# Changing a nanobody against a DUF2958 protein

The target was a DUF2958 domain-containing protein from Bacteroidota.

Target sequence: MKLFTKEIEKKAQAQFPKGNGLESQVVVAKFFNPTGAGTWYLMNQDPEDTDYCWGLCHIFEWEMGSFSKSELENFKGRMGLSIERDLHFQEVSAKELWDSLIKV

Starting nanobody, numbered sequentially along its chain: EVQLVESGGGLVQPGGSLRLSCAASGFTFGNNRMSWVRQAPGKGLEWIGRIGNLGSALYNPSLKSLVTISRDNSKNTLYLQMNSLRAEDTATYYCATEGYSSGRGRLTYWGQGTTVTVSS

Structure prediction before any mutation:
Amino acid sequence: MKLFTKEIEKKAQAQFPKGNGLESQVVVAKFFNPTGAGTWYLMNQDPEDTDYCWGLCHIFEWEMGSFSKSELENFKGRMGLSIERDLHFQEVSAKELWDSLIKV
Amino acid sequence: EVQLVESGGGLVQPGGSLRLSCAASGFTFGNNRMSWVRQAPGKGLEWIGRIGNLGSALYNPSLKSLVTISRDNSKNTLYLQMNSLRAEDTATYYCATEGYSSGRGRLTYWGQGTTVTVSS
């Protein structure tokens, strides 16, 4: 399964210069570990270093952070299963997603 | 505020080993890539490597056989294991993490460093 499609990367790279504010970003993809902890919501990606990604991450707590394209693409979990992209995920504003996941 | 504090430096004999620690606070440690960088006296910064959210490390190829980066997210601590140390490994060792800006100052937050001296 392809995690970073051309369309996803185009959108994420276009958002990189807008800064990391929740109000300025759309979450363009959701990745998850089917065999363990980890969910990554992609907001932006550096067009000059596509391994650098930024977004909302959850291993124990939901929080903004940086993550690596190559780490996600190359990860092998239990039974050799890879990180997957949620194919049913619809783009959503980062603010709305944050409010739904973090704010109670 | 983001704080990074290195420890574990000191004097070690050639051929010896040393483990450095970096205690992190003021951000969610587990959600961020972390890096080690060193600076020998009178020289520029040399990137050692980085470690990602899932524990995968990427190393400077010239140092790959000498170092191991690990992290303990439950303790908010980054580690650098160094083996077979030589005099040229004498340096100040820094941990650093990425802050977000429009993409170019990637290692934005740095510790004050811990000094390693490799000498007989």

Nothing here was measured: every structure and every outcome was a computed prediction.

## Step 1: L58→K

The binder bearing L58→K was predicted to hold the target about as well as the starting design. In CDR2, L58 had no stable contact, and lysine only brushed the target's D51. Opposite charges can attract, but no salt bridge formed here. The starting design remained the template, meaning the best design so far, on which the next change was made.

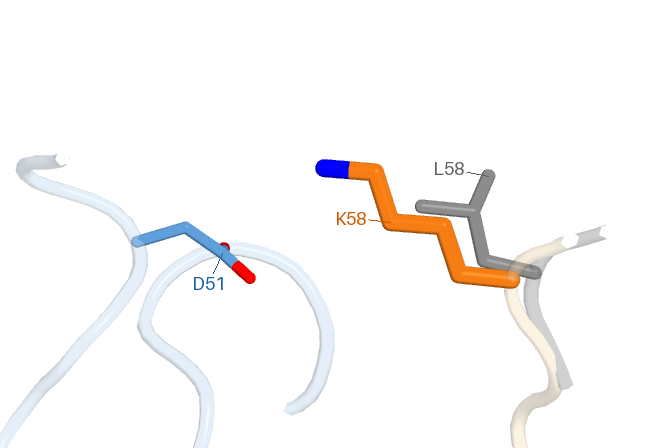
L58→K beside the target's D51, with the old side chain in gray, the new one in orange and the target in blue. Dashes in these pictures mark polar contacts in a single prediction; the discussion ignores those that don't recur across predictions.

## Step 2: Y100→S

With Y100→S, what we got was no real shift in predicted binding. This CDR3 tyrosine had lain against the target's F16, G19, N20, N44 and W54 and hydrogen-bonded to the backbone of F16. Serine merely grazed W54. The contacts did not explain why giving up so much cost so little, and the template kept its tyrosine.

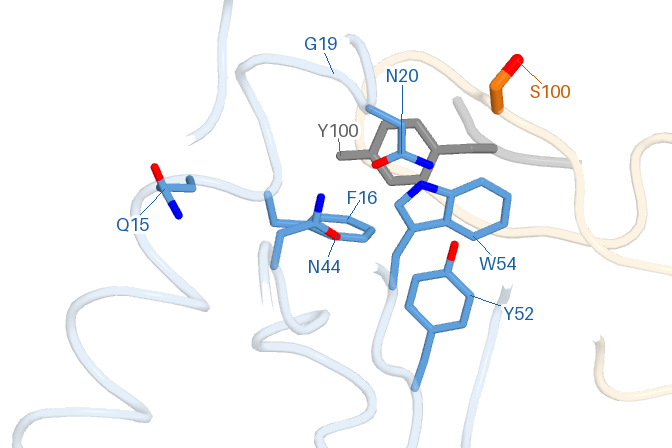
Y100→S among the target's F16, G19, N20, N44 and W54.

## Step 3: S56→E + G99→E

The S56→E + G99→E variant was expected to lose affinity. In CDR2, S56 had hydrogen-bonded to the target's E71 through both backbone and side chain, while G99 in CDR3 had lightly touched the target's Y52. The variant could not be placed reliably, so its contacts were unknown. A glutamate beside E71 may have been repelled, although either change could have been responsible.

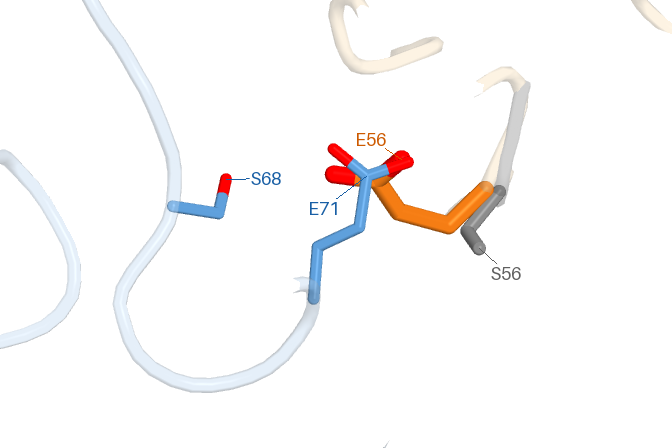
S56→E laid onto the template's pose, near the target's S68 and E71.

## Step 4: G52→N + S56→H

For G52→N + S56→H, the computed result was a loss of binding relative to the template. Both CDR2 positions had faced the target's E71, G52 at the edge of contact and S56 hydrogen-bonded to it. No dependable pose emerged afterwards. Larger side chains plausibly crowded this part of the loop, but their effects could not be separated.

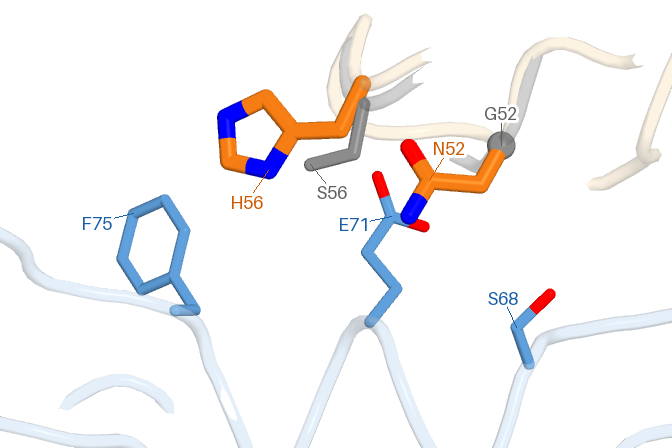
G52→N + S56→H overlaid on the template's pose, with the target's S68, E71 and F75.

## Step 5: G52→A + Y100→T

Applied together, G52→A + Y100→T yielded a looser predicted binder, with an uncertain position on the target. Alanine added a methyl group near the target's E71, and threonine replaced the ring that had rested on the target's F16 and W54. Since serine had been tolerated at position 100, suspicion fell on position 52, where the loop may have needed glycine's small size or backbone freedom.

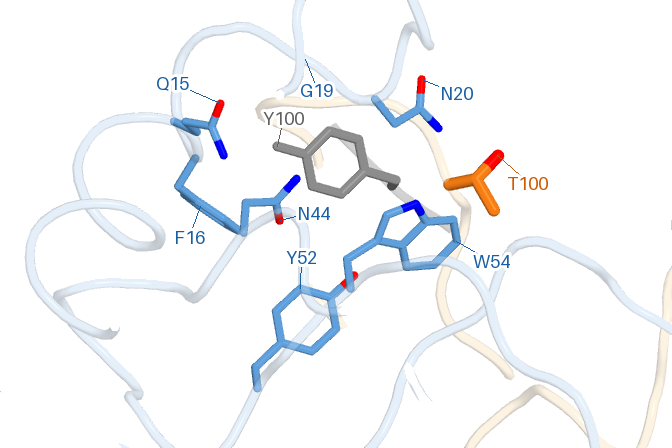
Y100→T laid onto the template's pose, among the target's F16, G19, N20, N44 and W54.

## Step 6: N32→D + Y100→F

The binder carrying N32→D + Y100→F was modelled as sticking less well than the template, and its pose was unresolved. N32 in CDR1 had hydrogen-bonded to the target's backbone at S66, as Y100 had at F16. Phenylalanine lacks tyrosine's hydroxyl, and aspartate trades a hydrogen-bond donor for a negative charge. Given step 2 and the acidic target surface, aspartate seemed the likelier cause, though it was never tested alone.

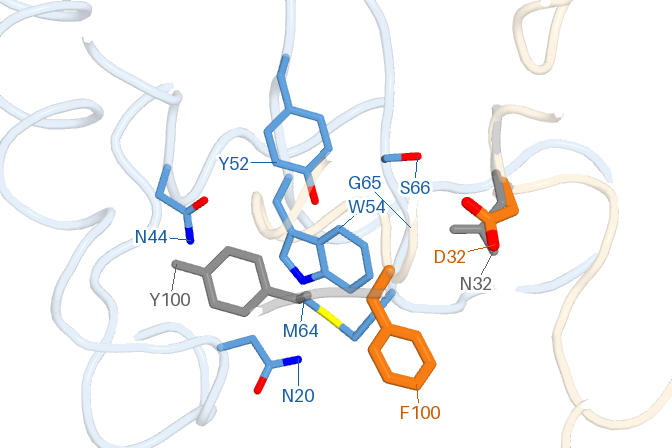
N32→D + Y100→F on the template's pose, with the target's N20, N44, W54, G65 and S66.

## Step 7: R33→L

Introducing R33→L brought an improvement in predicted binding. The CDR1 arginine had formed a salt bridge with the target's D51 and a hydrogen bond with its S68. Leucine gave up both, yet still nestled against the target's Y52, S66, F67 and S68 and kept the backbone hydrogen bond to S66. Elsewhere, the binder's R50 gained a salt bridge to the target's D49, its R106 settled against that same aspartate, and its N32 lost the bond to S66.

A compact hydrophobic side chain probably suited this partly aromatic patch better than a long, charged one. This variant became the template.

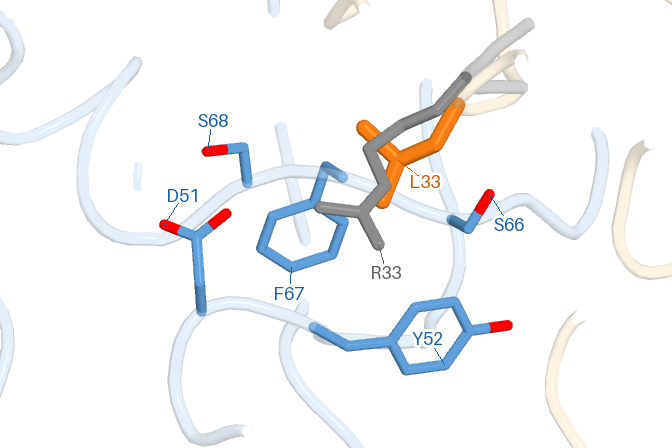
R33→L beside the target's D51, Y52, S66, F67 and S68.

## Step 8: G99→S + G103→F

The G99→S + G103→F variant was predicted to lose a great deal of affinity. These CDR3 glycines had only skimmed the target, G99 at W54 and G103 at G19, and their replacements left no trustworthy pose. With so little direct contact to lose, crowding or an altered loop shape was a reasonable guess.

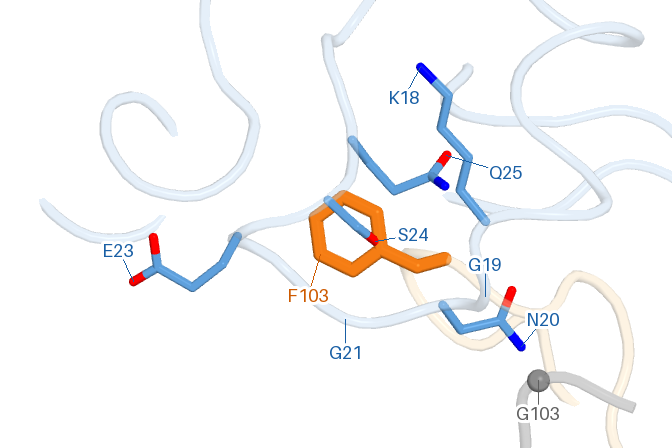
G103→F laid onto the template's pose, near the target's K18, G19, N20 and Q25.

## Step 9: R50→Y + Y100→D

When binding was computed for R50→Y + Y100→D, the result was a large loss, with no reliable placement. R50 in CDR2 had made salt bridges to the target's D49 and D51, which tyrosine could not replace. Y100, in this template, only brushed the target's N20 and W54. Removing a positive charge while adding a negative one likely made a poor match for the acidic surface.

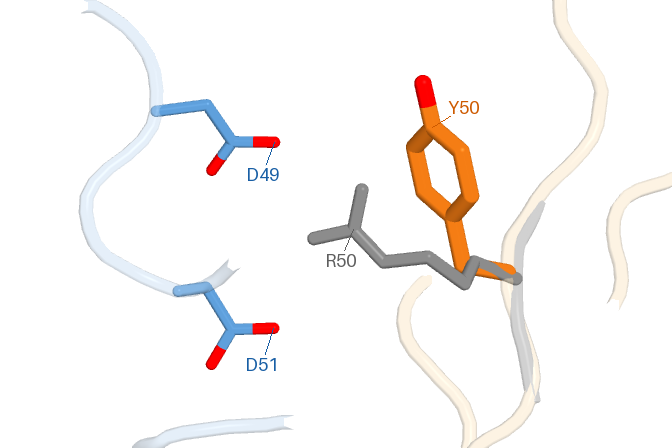
R50→Y overlaid on the template's pose, beside the target's D49 and D51.

## Step 10: T28→K + E98→M

T28→K + E98→M yielded a binder predicted to be about equivalent to the template. In CDR1, lysine exchanged threonine's hydrogen bond to the target's E63 for a salt bridge to its E61. In CDR3, methionine lay against the target's Y52 and W54, where glutamate had hardly reached Y52. However, the binder's N31 lost its packing on the target's C57 and its bond to the E63 backbone, while N32 regained its bond to the target's S66. Gains and losses may have cancelled, and neither change was kept.

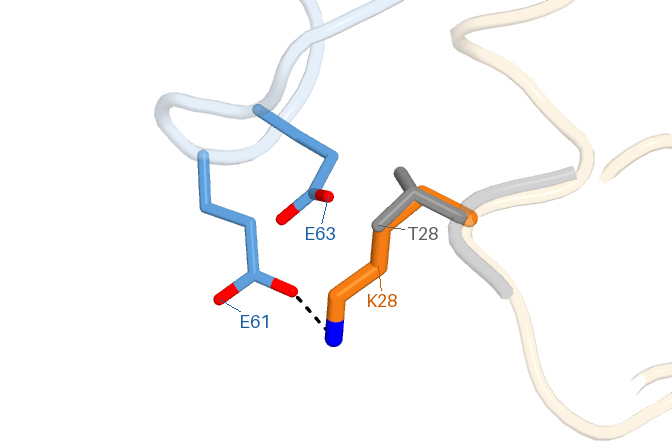
T28→K beside the target's E61 and E63.

## Step 11: S56→D

The binder bearing S56→D was predicted to stick far worse than the template. Serine had sat against the target's E71 and offered it a backbone hydrogen bond, whereas the aspartate variant had no convincing pose. Here position 56 was changed alone, and repulsion between neighboring carboxylates was the natural inference. The earlier glutamate and histidine variants were also consistent with a preference for something small and neutral.

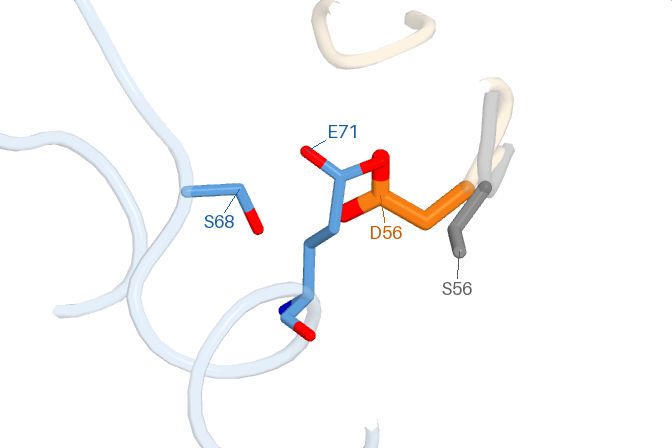
S56→D laid onto the template's pose, with the target's S68 and E71.

## Step 12: N31→D + L33→I

With N31→D + L33→I came a steep decline in predicted binding, and the new contacts could not be assigned. N31 in CDR1 had hydrogen-bonded to the target's backbone at C57, E61 and E63, and L33 had covered the patch around the target's Y52 and F67. Aspartate cannot donate to backbone carbonyls as asparagine does, and isoleucine branches closer to the main chain than leucine. Either could have unsettled the loop.

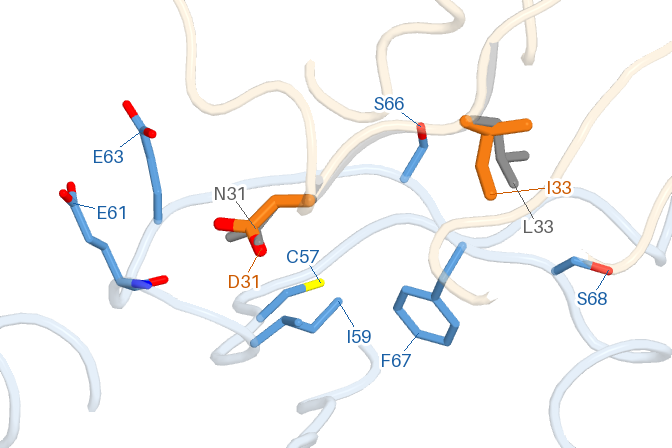
N31→D + L33→I on the template's pose, with the target's C57, E61, E63, S66 and F67.

## Step 13: G30→S + L107→M

The G30→S + L107→M variant was expected to gain affinity by a wide margin. In CDR1, glycine had scarcely met the target's I59, whereas serine rested against both I59 and F60. Position 107 in CDR3 made no lasting contact before or after. The added packing offered the simplest explanation, but an indirect contribution from methionine could not be excluded. Both changes joined L33 in the template.

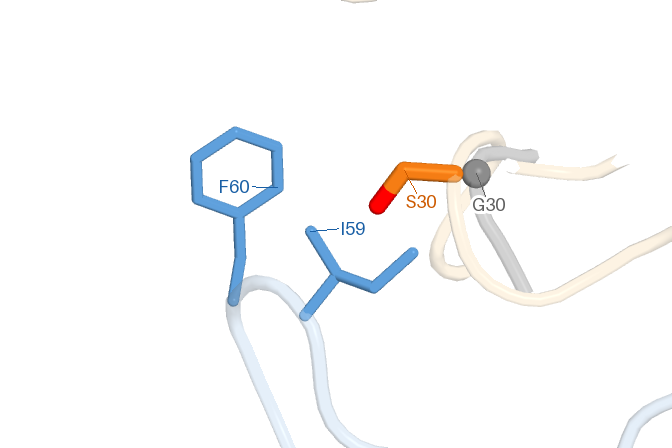
G30→S beside the target's I59 and F60.

## Step 14: N53→A

For N53→A, modelled binding fell far below that of the template. This CDR2 asparagine had leaned on the target's I59 and hydrogen-bonded to the backbone of its S66. Alanine kept only the main-chain bond to the target's E71. The effect spread to CDR1, where S30 lost its contact with I59 and N31 lost its bonds to the target's C57 and S66. Asparagine therefore appeared to help seat both loops.

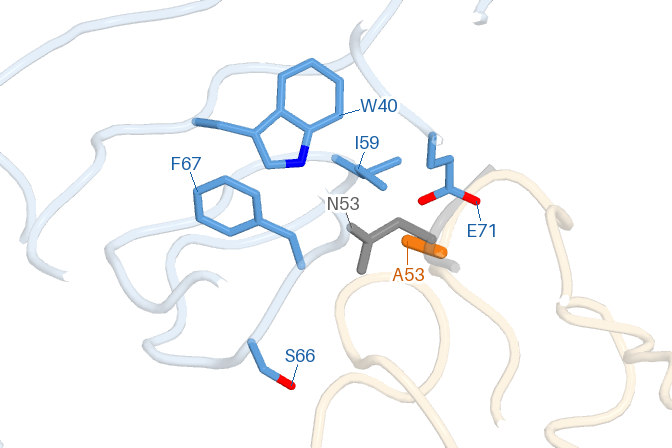
N53→A among the target's W40, I59, S66, F67 and E71.

## Step 15: N31→Y + N53→F

Applied to this template, N31→Y + N53→F gave a weaker predicted binder. Tyrosine lay against the target's C57, I59 and E63 and bonded to its backbone at I59, F60 and E61, while phenylalanine met its A37 and I59. Other CDR2 residues picked up contacts too. But the asparagines' side-chain bonds to the target's backbone at C57 and S66 disappeared, and the binder's S30 came away from I59 and F60. The rings' new contacts apparently did not make up for the fit they displaced.

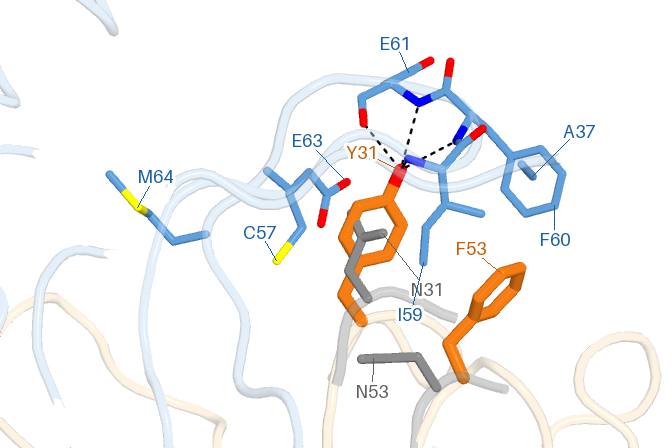
N31→Y + N53→F with the target's A37, C57, I59, F60, E61 and E63.

## Step 16: G55→A + G105→A

The binder with G55→A + G105→A held on about as well as the template in the prediction. In CDR2, A55 preserved glycine's backbone hydrogen bond to the target's E71. In CDR3, where G105 had no persistent contact, alanine touched the target's F16 and made a backbone hydrogen bond to its N20. There seemed to be room for both methyl groups but no clear benefit, so the glycines stayed.

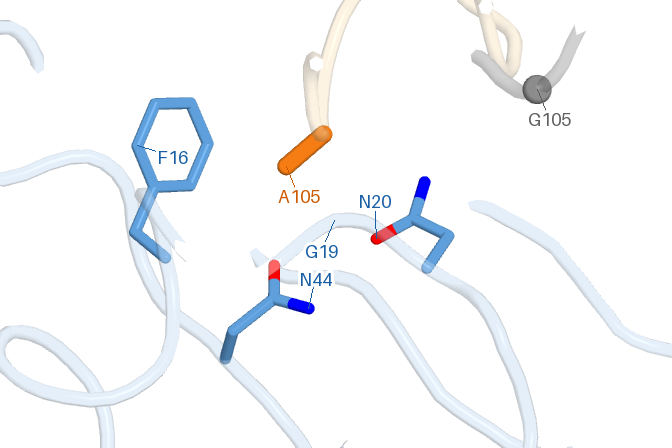
G105→A, with the template laid onto the new pose, near the target's F16, G19, N20 and N44.

## Step 17: S30→A + L58→K

Introducing S30→A + L58→K improved predicted binding. Alanine lay against the target's I59 and F60 as serine had, and lysine, like leucine, only grazed the target's D51. New hydrogen bonds linked the binder's S56, E98 and Y100 to the target's E71, Y52 and G19, respectively.

A methyl group plausibly suited the hydrophobic I59 and F60 better than a hydroxyl did. The neutral result for L58→K in step 1 also pointed toward alanine, although that was on a different template. Both changes were carried forward.

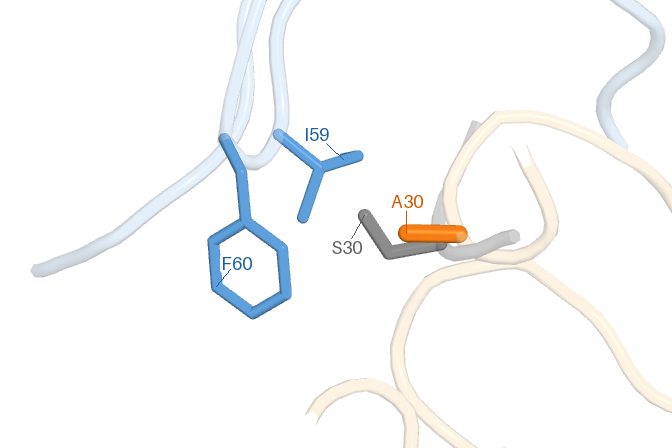
S30→A beside the target's I59 and F60.

## Step 18: Y100→V

The Y100→V variant was expected to keep roughly the template's affinity. Tyrosine had hydrogen-bonded to the target's F16, G19, N20 and N44 and rested on its W54, whereas valine retained only a faint touch on W54. As in step 2, an impressive set of contacts seemed dispensable, for reasons the structure did not reveal. The template was unchanged.

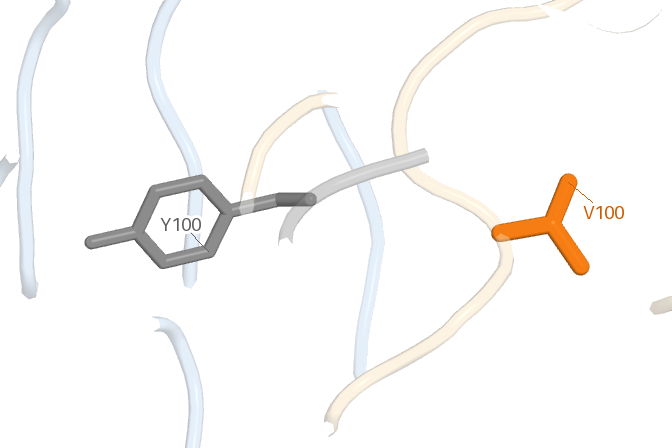
Y100→V, with the template laid onto the new pose and no target residue near enough to be drawn.

## Step 19: N31→D + G105→S

Computed binding for N31→D + G105→S showed a large loss against the template. Aspartate kept the packing on the target's C57 and the main-chain bond to its S66, but replaced asparagine's bonds to the backbone of C57, E61 and E63 with a bond at I59. The binder's T28 also lost a hydrogen bond to E61, and its R106 lost packing on the target's D46. Position 105 had no stable contact either way. Together with step 12, this suggested that the amide at position 31 mattered, though N31→D was never tested alone.

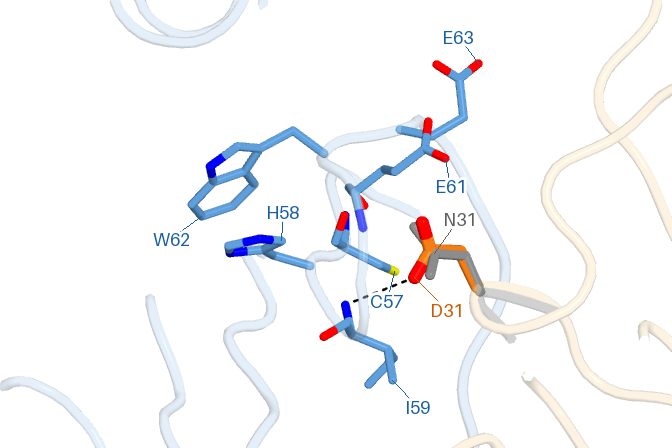
N31→D among the target's C57, I59, E61 and E63.

## The final design and what the predictions favored

The best design was that of step 17. It carried G30→A + R33→L + L58→K + L107→M, had a confidently modelled interface and ranked far above the start in predicted binding.

Final sequence: EVQLVESGGGLVQPGGSLRLSCAASGFTFANNLMSWVRQAPGKGLEWIGRIGNLGSAKYNPSLKSLVTISRDNSKNTLYLQMNSLRAEDTATYYCATEGYSSGRGRMTYWGQGTTVTVSS

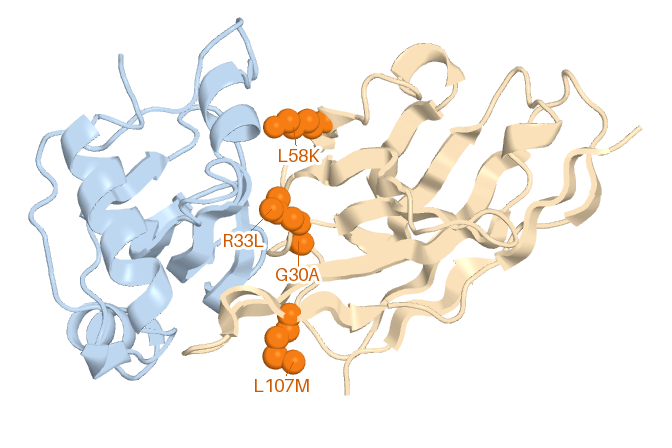
The whole final complex, with the target in pale blue, the binder in pale orange and the side chains that differ from the start as orange spheres.

So what did this target want? In CDR1, the predictions favored modest hydrophobic side chains: leucine at 33 against the target's Y52 and F67 and, less directly shown, alanine at 30 against its I59 and F60. They favored asparagine at binder positions 31 and 53, where the amides bonded to the target's backbone. Around the target's E71, they favored a compact CDR2, with G52 and S56 left small and neutral and L54 resting on the target's W40 and F75. The binder's R50 and R106 supplied positive charge to the target's acidic patch of D46, D49 and D51, although neither arginine was tested alone.

The binder's Y100, for all its contacts, could give way to serine or valine. What the predictions disfavored was aspartate at 56 and alanine at 53, along with paired changes that put acids at 31 or 32, placed rings at 31 and 53, removed R50, or enlarged the glycines at 52, 99 and 103.